A binder for this site had to cover a largely helical surface where valine, methionine, proline, leucine and tryptophan lie among serines, asparagines and aspartates. The chemical problem was to bury the nonpolar groups while leaving their polar neighbors with partners or access to water. The target was a carrier domain-containing protein from Cyanophyceae, possibly a single domain of it. The structures and effects described here are model predictions, and none was tested experimentally.

Target sequence: MEEQLTAKQMNAEEVQDWLANQIAEQLGTDADEIDIRVPFDSYGLDSVQAMSIANFGKQHLGLNISPLVMWNYPNIESLSQFLAEELAQANLETFEI

Starting binder: SESPRALAARLLREGREWFGQGGRELREMVRNGDDPALVARNTRNFRREARQALREIARILAAQ

Here is the predicted structure of the unmutated complex.
Amino acid sequence: MEEQLTAKQMNAEEVQDWLANQIAEQLGTDADEIDIRVPFDSYGLDSVQAMSIANFGKQHLGLNISPLVMWNYPNIESLSQFLAEELAQANLETFEI
Amino acid sequence: SESPRALAARLLREGREWFGQGGRELREMVRNGDDPALVARNTRNFRREARQALREIARILAAQ
């Protein structure tokens, strides 16, 4: 499904799907093979791959995925919920009247 | 396509930025008076992940 959304308008489910697709690409597997509740290092995502995903998110979607964020939210489900809340907070600040 | 040497150089640059951000965030936690146990855990994770990234980059260079 294609939508014309910026990262600042993504909800938790959209961020979750984006993360699953990026991780699947890094691992060479299908996104539907990724269990969103499994910690990143349990299915073999290493530090270099995590760096690449965070860098891509920063450069292409404006998501700020820091090392501490990934350590504190170590699976797709928890990370996507955190990032969506960060994006929603940033959007409220942008829409002040 | 990117040579192993060029890839390793790029990953070192990106790692300096990524882990530099992590180091700044750790210092912010200390400055803000965050829970010392959380700070210690994040510091251990930082050191572990940085070493792992350096080992992987070295492995890329050695696989020529």

The 64-residue minibinder met the target with two helices. Each variant carried one substitution and was compared with the current lead, initially the starting binder.

## W18L

W18L, in the binder's first helix, was predicted to have a strongly unfavorable effect on binding. The tryptophan had spanned target M51, A54, S66, P67 and M70. With leucine, the complex could not be placed reliably, so its new contacts were unknown. The smaller side chain probably could not cover the same surface, and W18 was kept.

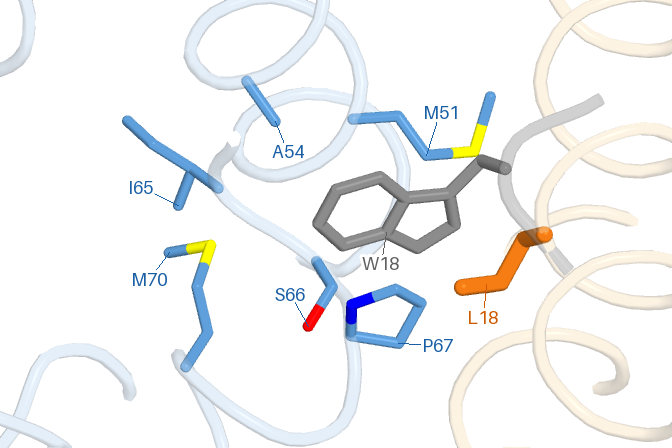
W18L is shown laid onto the earlier pose beside target M51, A54, I65, S66, P67 and M70, with the old side chain gray, the new one orange and target residues blue. Each close-up shows one of several predicted models, with close polar atoms joined by dashes; some don't hold up in repeat predictions, and the text doesn't count them.

## A53F

A53F, in the second helix, was predicted to make binding much stronger. Alanine had scarcely reached target S47, V48 and M51, whereas phenylalanine rested against all three, apparently filling an underused, mostly nonpolar space. Among other shifts, binder E25 gained a hydrogen bond to the backbone of target L68, and binder F19 lost contact with target M51. This variant became the current lead.

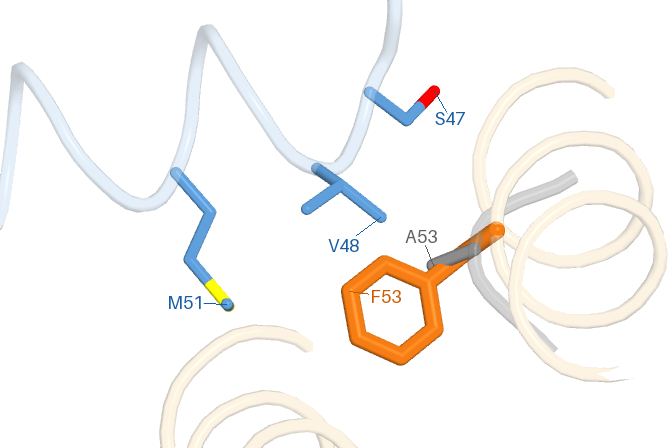
A53F is shown with target S47, V48 and M51.

## G15R

In the calculations, G15R was predicted to weaken binding. Like the glycine, arginine at this first-helix position only grazed target M51. Meanwhile, binder L11 lost contact with target V48, and binder Q52 lost its hydrogen bond to target S47. The long, charged side chain may have disturbed the fit without finding a partner, and it was dropped.

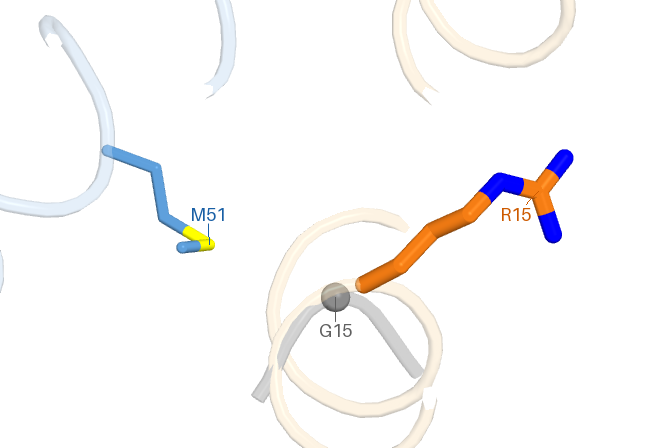
G15R is shown beside target M51.

## F53L

F53L cost predicted affinity. Leucine kept the contact with target M51 but lost those that the ring had made with target S47 and V48. Nonpolar character alone seemed insufficient at this position, so F53 stayed.

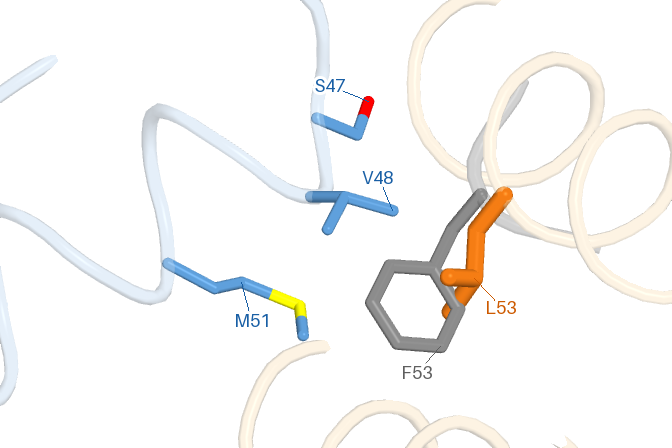
F53L is shown with target S47, V48 and M51.

## Q52L

The Q52L variant was modelled as a poorer binder. Glutamine in the second helix had hydrogen-bonded to target S47, which leucine hardly reached. Binder E49 picked up a hydrogen bond to that serine, but this apparently did not compensate. The polar glutamine was retained.

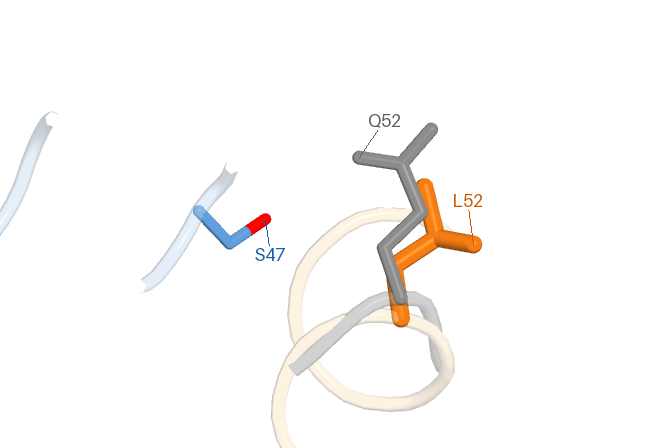
Q52L is shown beside target S47.

## F53Y

Against the current lead, F53Y came out worse in predicted binding. Tyrosine touched the same target residues as phenylalanine, S47, V48 and M51, so the contacts did not explain the loss. One possibility was that its hydroxyl became partly buried without a hydrogen-bond partner. The lead was unchanged.

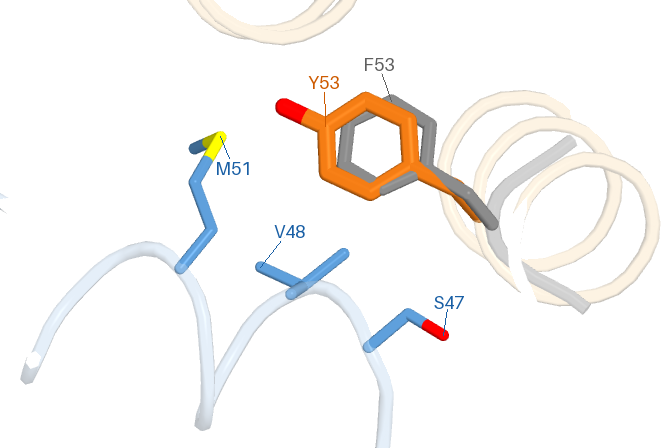
F53Y is shown with target S47, V48 and M51.

## F53M

The computed effect of F53M on binding was unfavorable. Methionine also reached target S47, V48 and M51, again leaving no lost contact to account for the result. A flexible chain may have filled the space less snugly than a flat, rigid ring, or paid more to become ordered. Phenylalanine stayed.

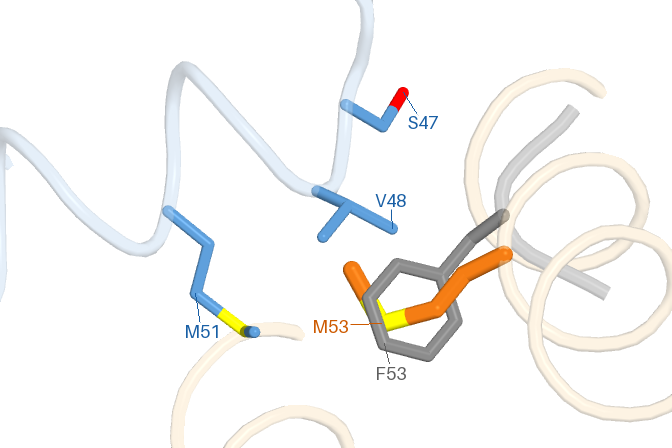
F53M is shown with target S47, V48 and M51.

## N42T

N42T, in the second helix, was expected to make binding weaker. Asparagine had lain against both target L68 and W71, while threonine reached only L68. Binder E49 and Q52 gained hydrogen bonds to target S47, but losing the contact with the large tryptophan ring seemed to matter more. N42 was kept.

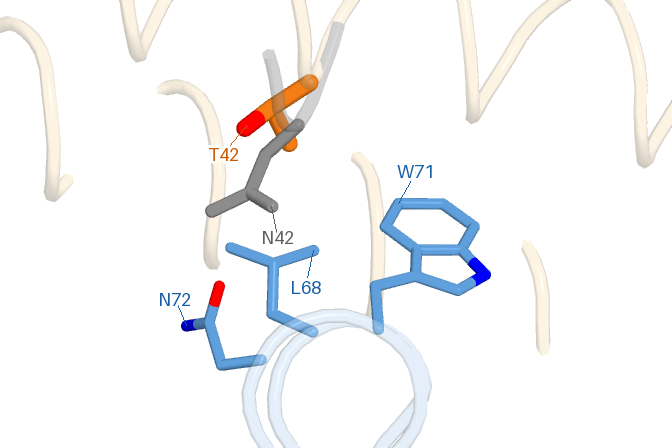
N42T is shown with target L68, W71 and N72.

## E14F

E14F, in the first helix, was predicted to weaken binding. Phenylalanine kept the glutamate's contact with target M51 and added one with target N55. Elsewhere, however, binder L11, M29 and F53 lost contact with target V48, L68 and S47, respectively. The ring may have shifted the binder at the expense of the wider interface, and it was not adopted.

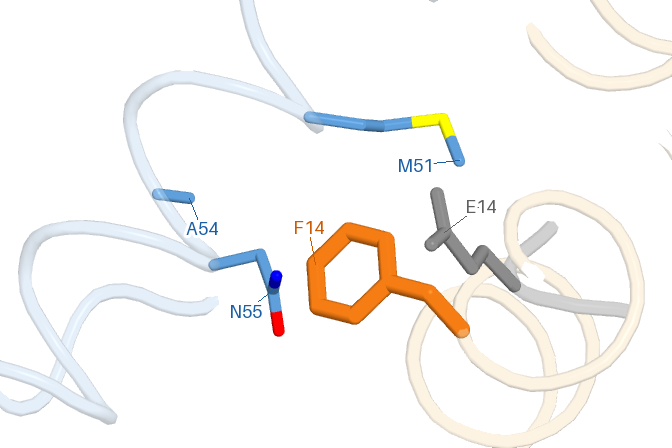
E14F is shown with target M51, A54 and N55.

## E14D

With E14D, predicted affinity was neither gained nor lost. Aspartate preserved both the negative charge and the contact with target M51, suggesting that the exact length of this acidic side chain mattered little. The lead kept E14.

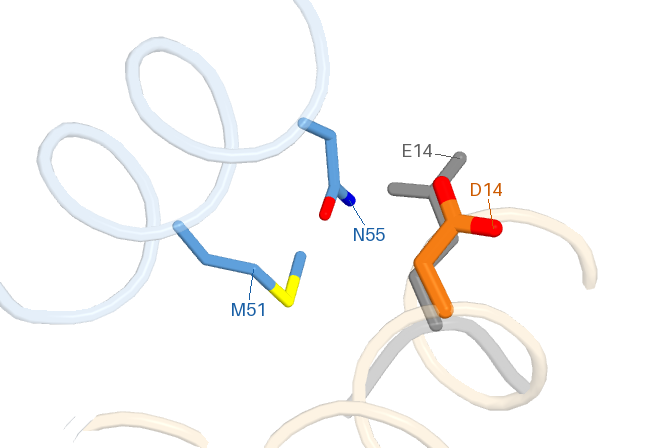
E14D is shown with target M51 and N55.

## E25L

The models made E25L a much poorer binder. This first-helix glutamate had hydrogen-bonded to target S66 and to the backbone of target L68, while also lying against L68. Leucine retained only the nonpolar contact. The carboxylate probably anchored this edge of the interface by satisfying polar groups that leucine could not, and E25 was kept.

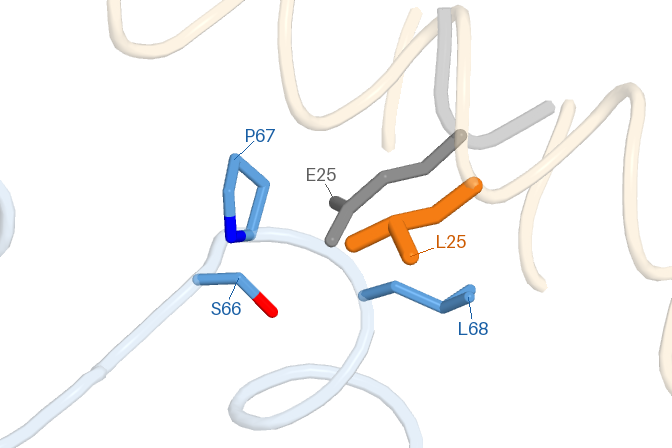
E25L is shown with target S66, P67 and L68.

## F53T

Relative to the current lead, F53T was far worse in predicted binding. Threonine touched target M51 but neither S47 nor V48, and binder E14 also lost its contact with M51. Short and partly polar, threonine probably left much of the space empty, as the original alanine had. The substitution was dropped.

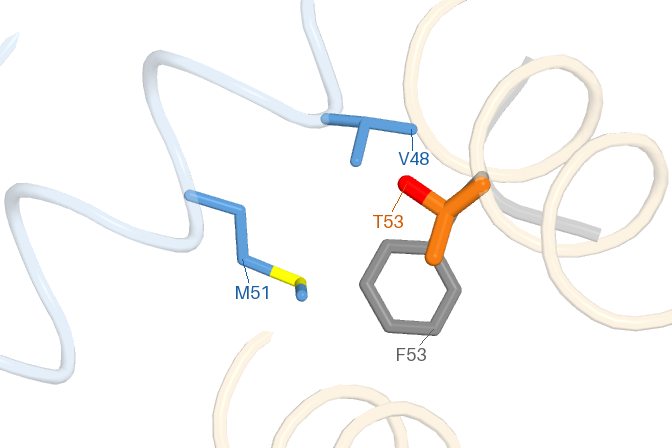
F53T is shown with target V48 and M51, with the old binder laid onto the new pose.

## E56A

E56A had essentially no effect on computed binding. This second-helix glutamate had touched target V48 and sat near the like charge of target D46. Alanine removed that pairing and still touched V48, although binder M29 lost contact with target L68. Any repulsion may have been mild, or its relief offset by the lost contact. E56 remained.

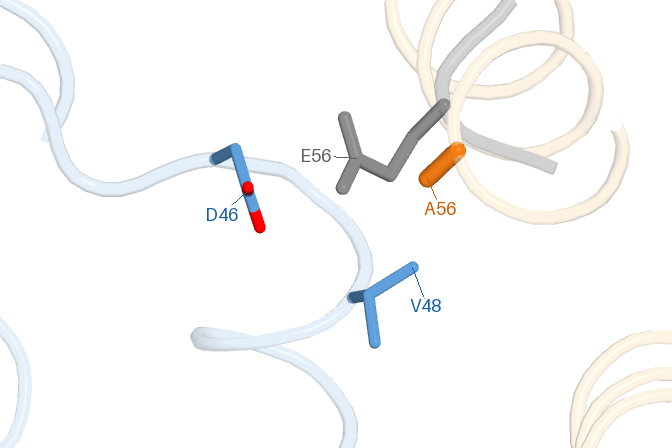
E56A is shown with target D46 and V48.

## Q21V

Q21V was expected to make binding neither stronger nor weaker. Both glutamine and valine at this first-helix position touched target P67, so the amide appeared dispensable in this lead. Binder F53 lost its contact with target S47 without an evident net cost. The lead kept Q21.

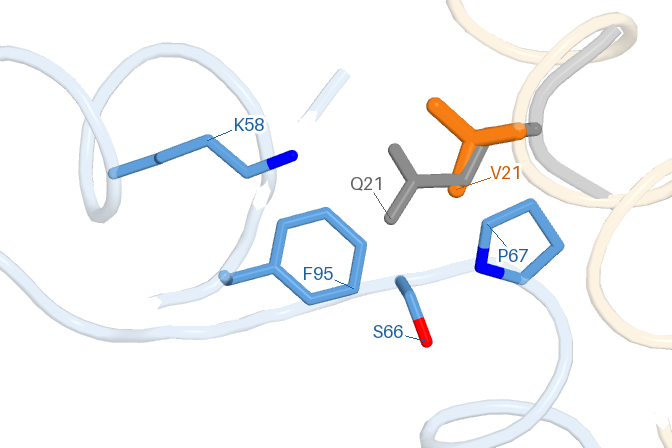
Q21V is shown with target K58, S66, P67 and F95.

## W18F

W18F was predicted to weaken binding greatly. Phenylalanine still met target M51, A54, S66 and P67, but lost the tryptophan's contacts with target I65 and M70. Binder E25 also lost its hydrogen bond to the backbone of target L68. Together with W18L, this suggested that the site needed the full breadth of the indole, and W18 stayed.

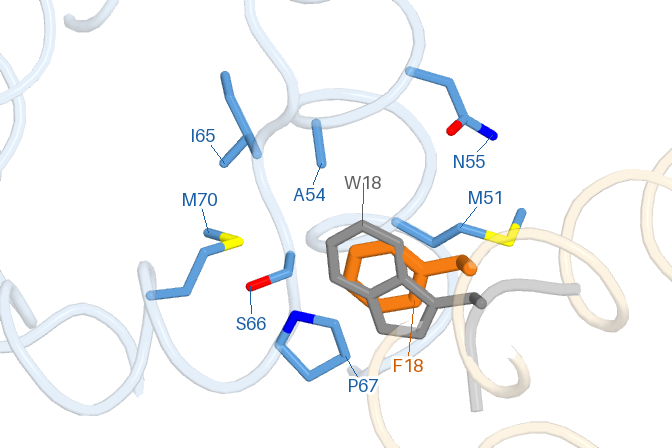
W18F is shown with target M51, A54, N55, I65, S66, P67 and M70.

## E49W

E49W, in the second helix, brought a gain in predicted affinity. Glutamate had touched and hydrogen-bonded to target W71. Tryptophan gave up that hydrogen bond but lay against target S47, A50, P67, M70 and W71, and the backbone hydrogen bond from this position to S47 survived.

Binder W18 also gained a contact with target A50 and a hydrogen bond to the backbone of target I65, and binder E14 bonded to target N55. Binder E25 lost its bond to the backbone of target L68 but kept the one to S66. The broader nonpolar coverage probably outweighed the losses, and this variant became the current lead.

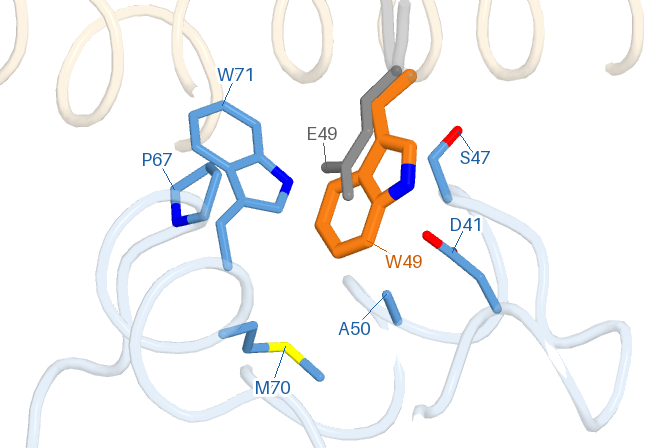
E49W is shown with target D41, S47, A50, P67, M70 and W71.

## The resulting design

The best design combined A53F and E49W. Its interface was modelled with confidence, and its predicted binding was far better than that of the starting binder.

Final binder: SESPRALAARLLREGREWFGQGGRELREMVRNGDDPALVARNTRNFRRWARQFLREIARILAAQ

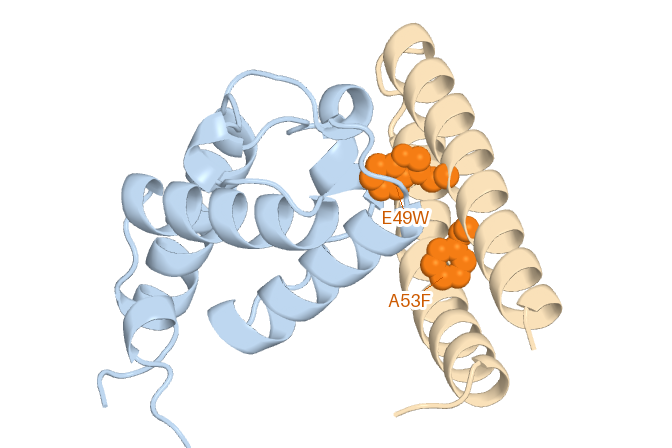
The whole final complex is shown with the target pale blue, the binder pale orange and the side chains that differ from the start as orange spheres.

## What the predictions favored

The predictions favored three aromatic binder residues over the target's nonpolar surface. W18 covered the stretch from target A50 and M51 to P67 and M70, and neither leucine nor phenylalanine could replace it. W49 extended that coverage to target W71. F53 fitted against target V48 and M51 better than any smaller, more flexible or hydroxyl-bearing alternative tried.

Around this core, the models favored retaining polar binder residues: E25 to hydrogen-bond with target S66, Q52 to pair with target S47, and N42 to reach both target L68 and W71. Binder R48 formed a salt bridge with target D41 in the final model, but its contribution was not isolated. Aspartate at binder position 14, valine at 21 and alanine at 56 were each tolerated without predicted gain.

The changes to avoid, by these predictions, were shrinking binder W18 or F53, replacing the hydrogen-bonding E25 or Q52 with leucine, putting threonine at 42, and adding bulk as phenylalanine at 14 or arginine at 15.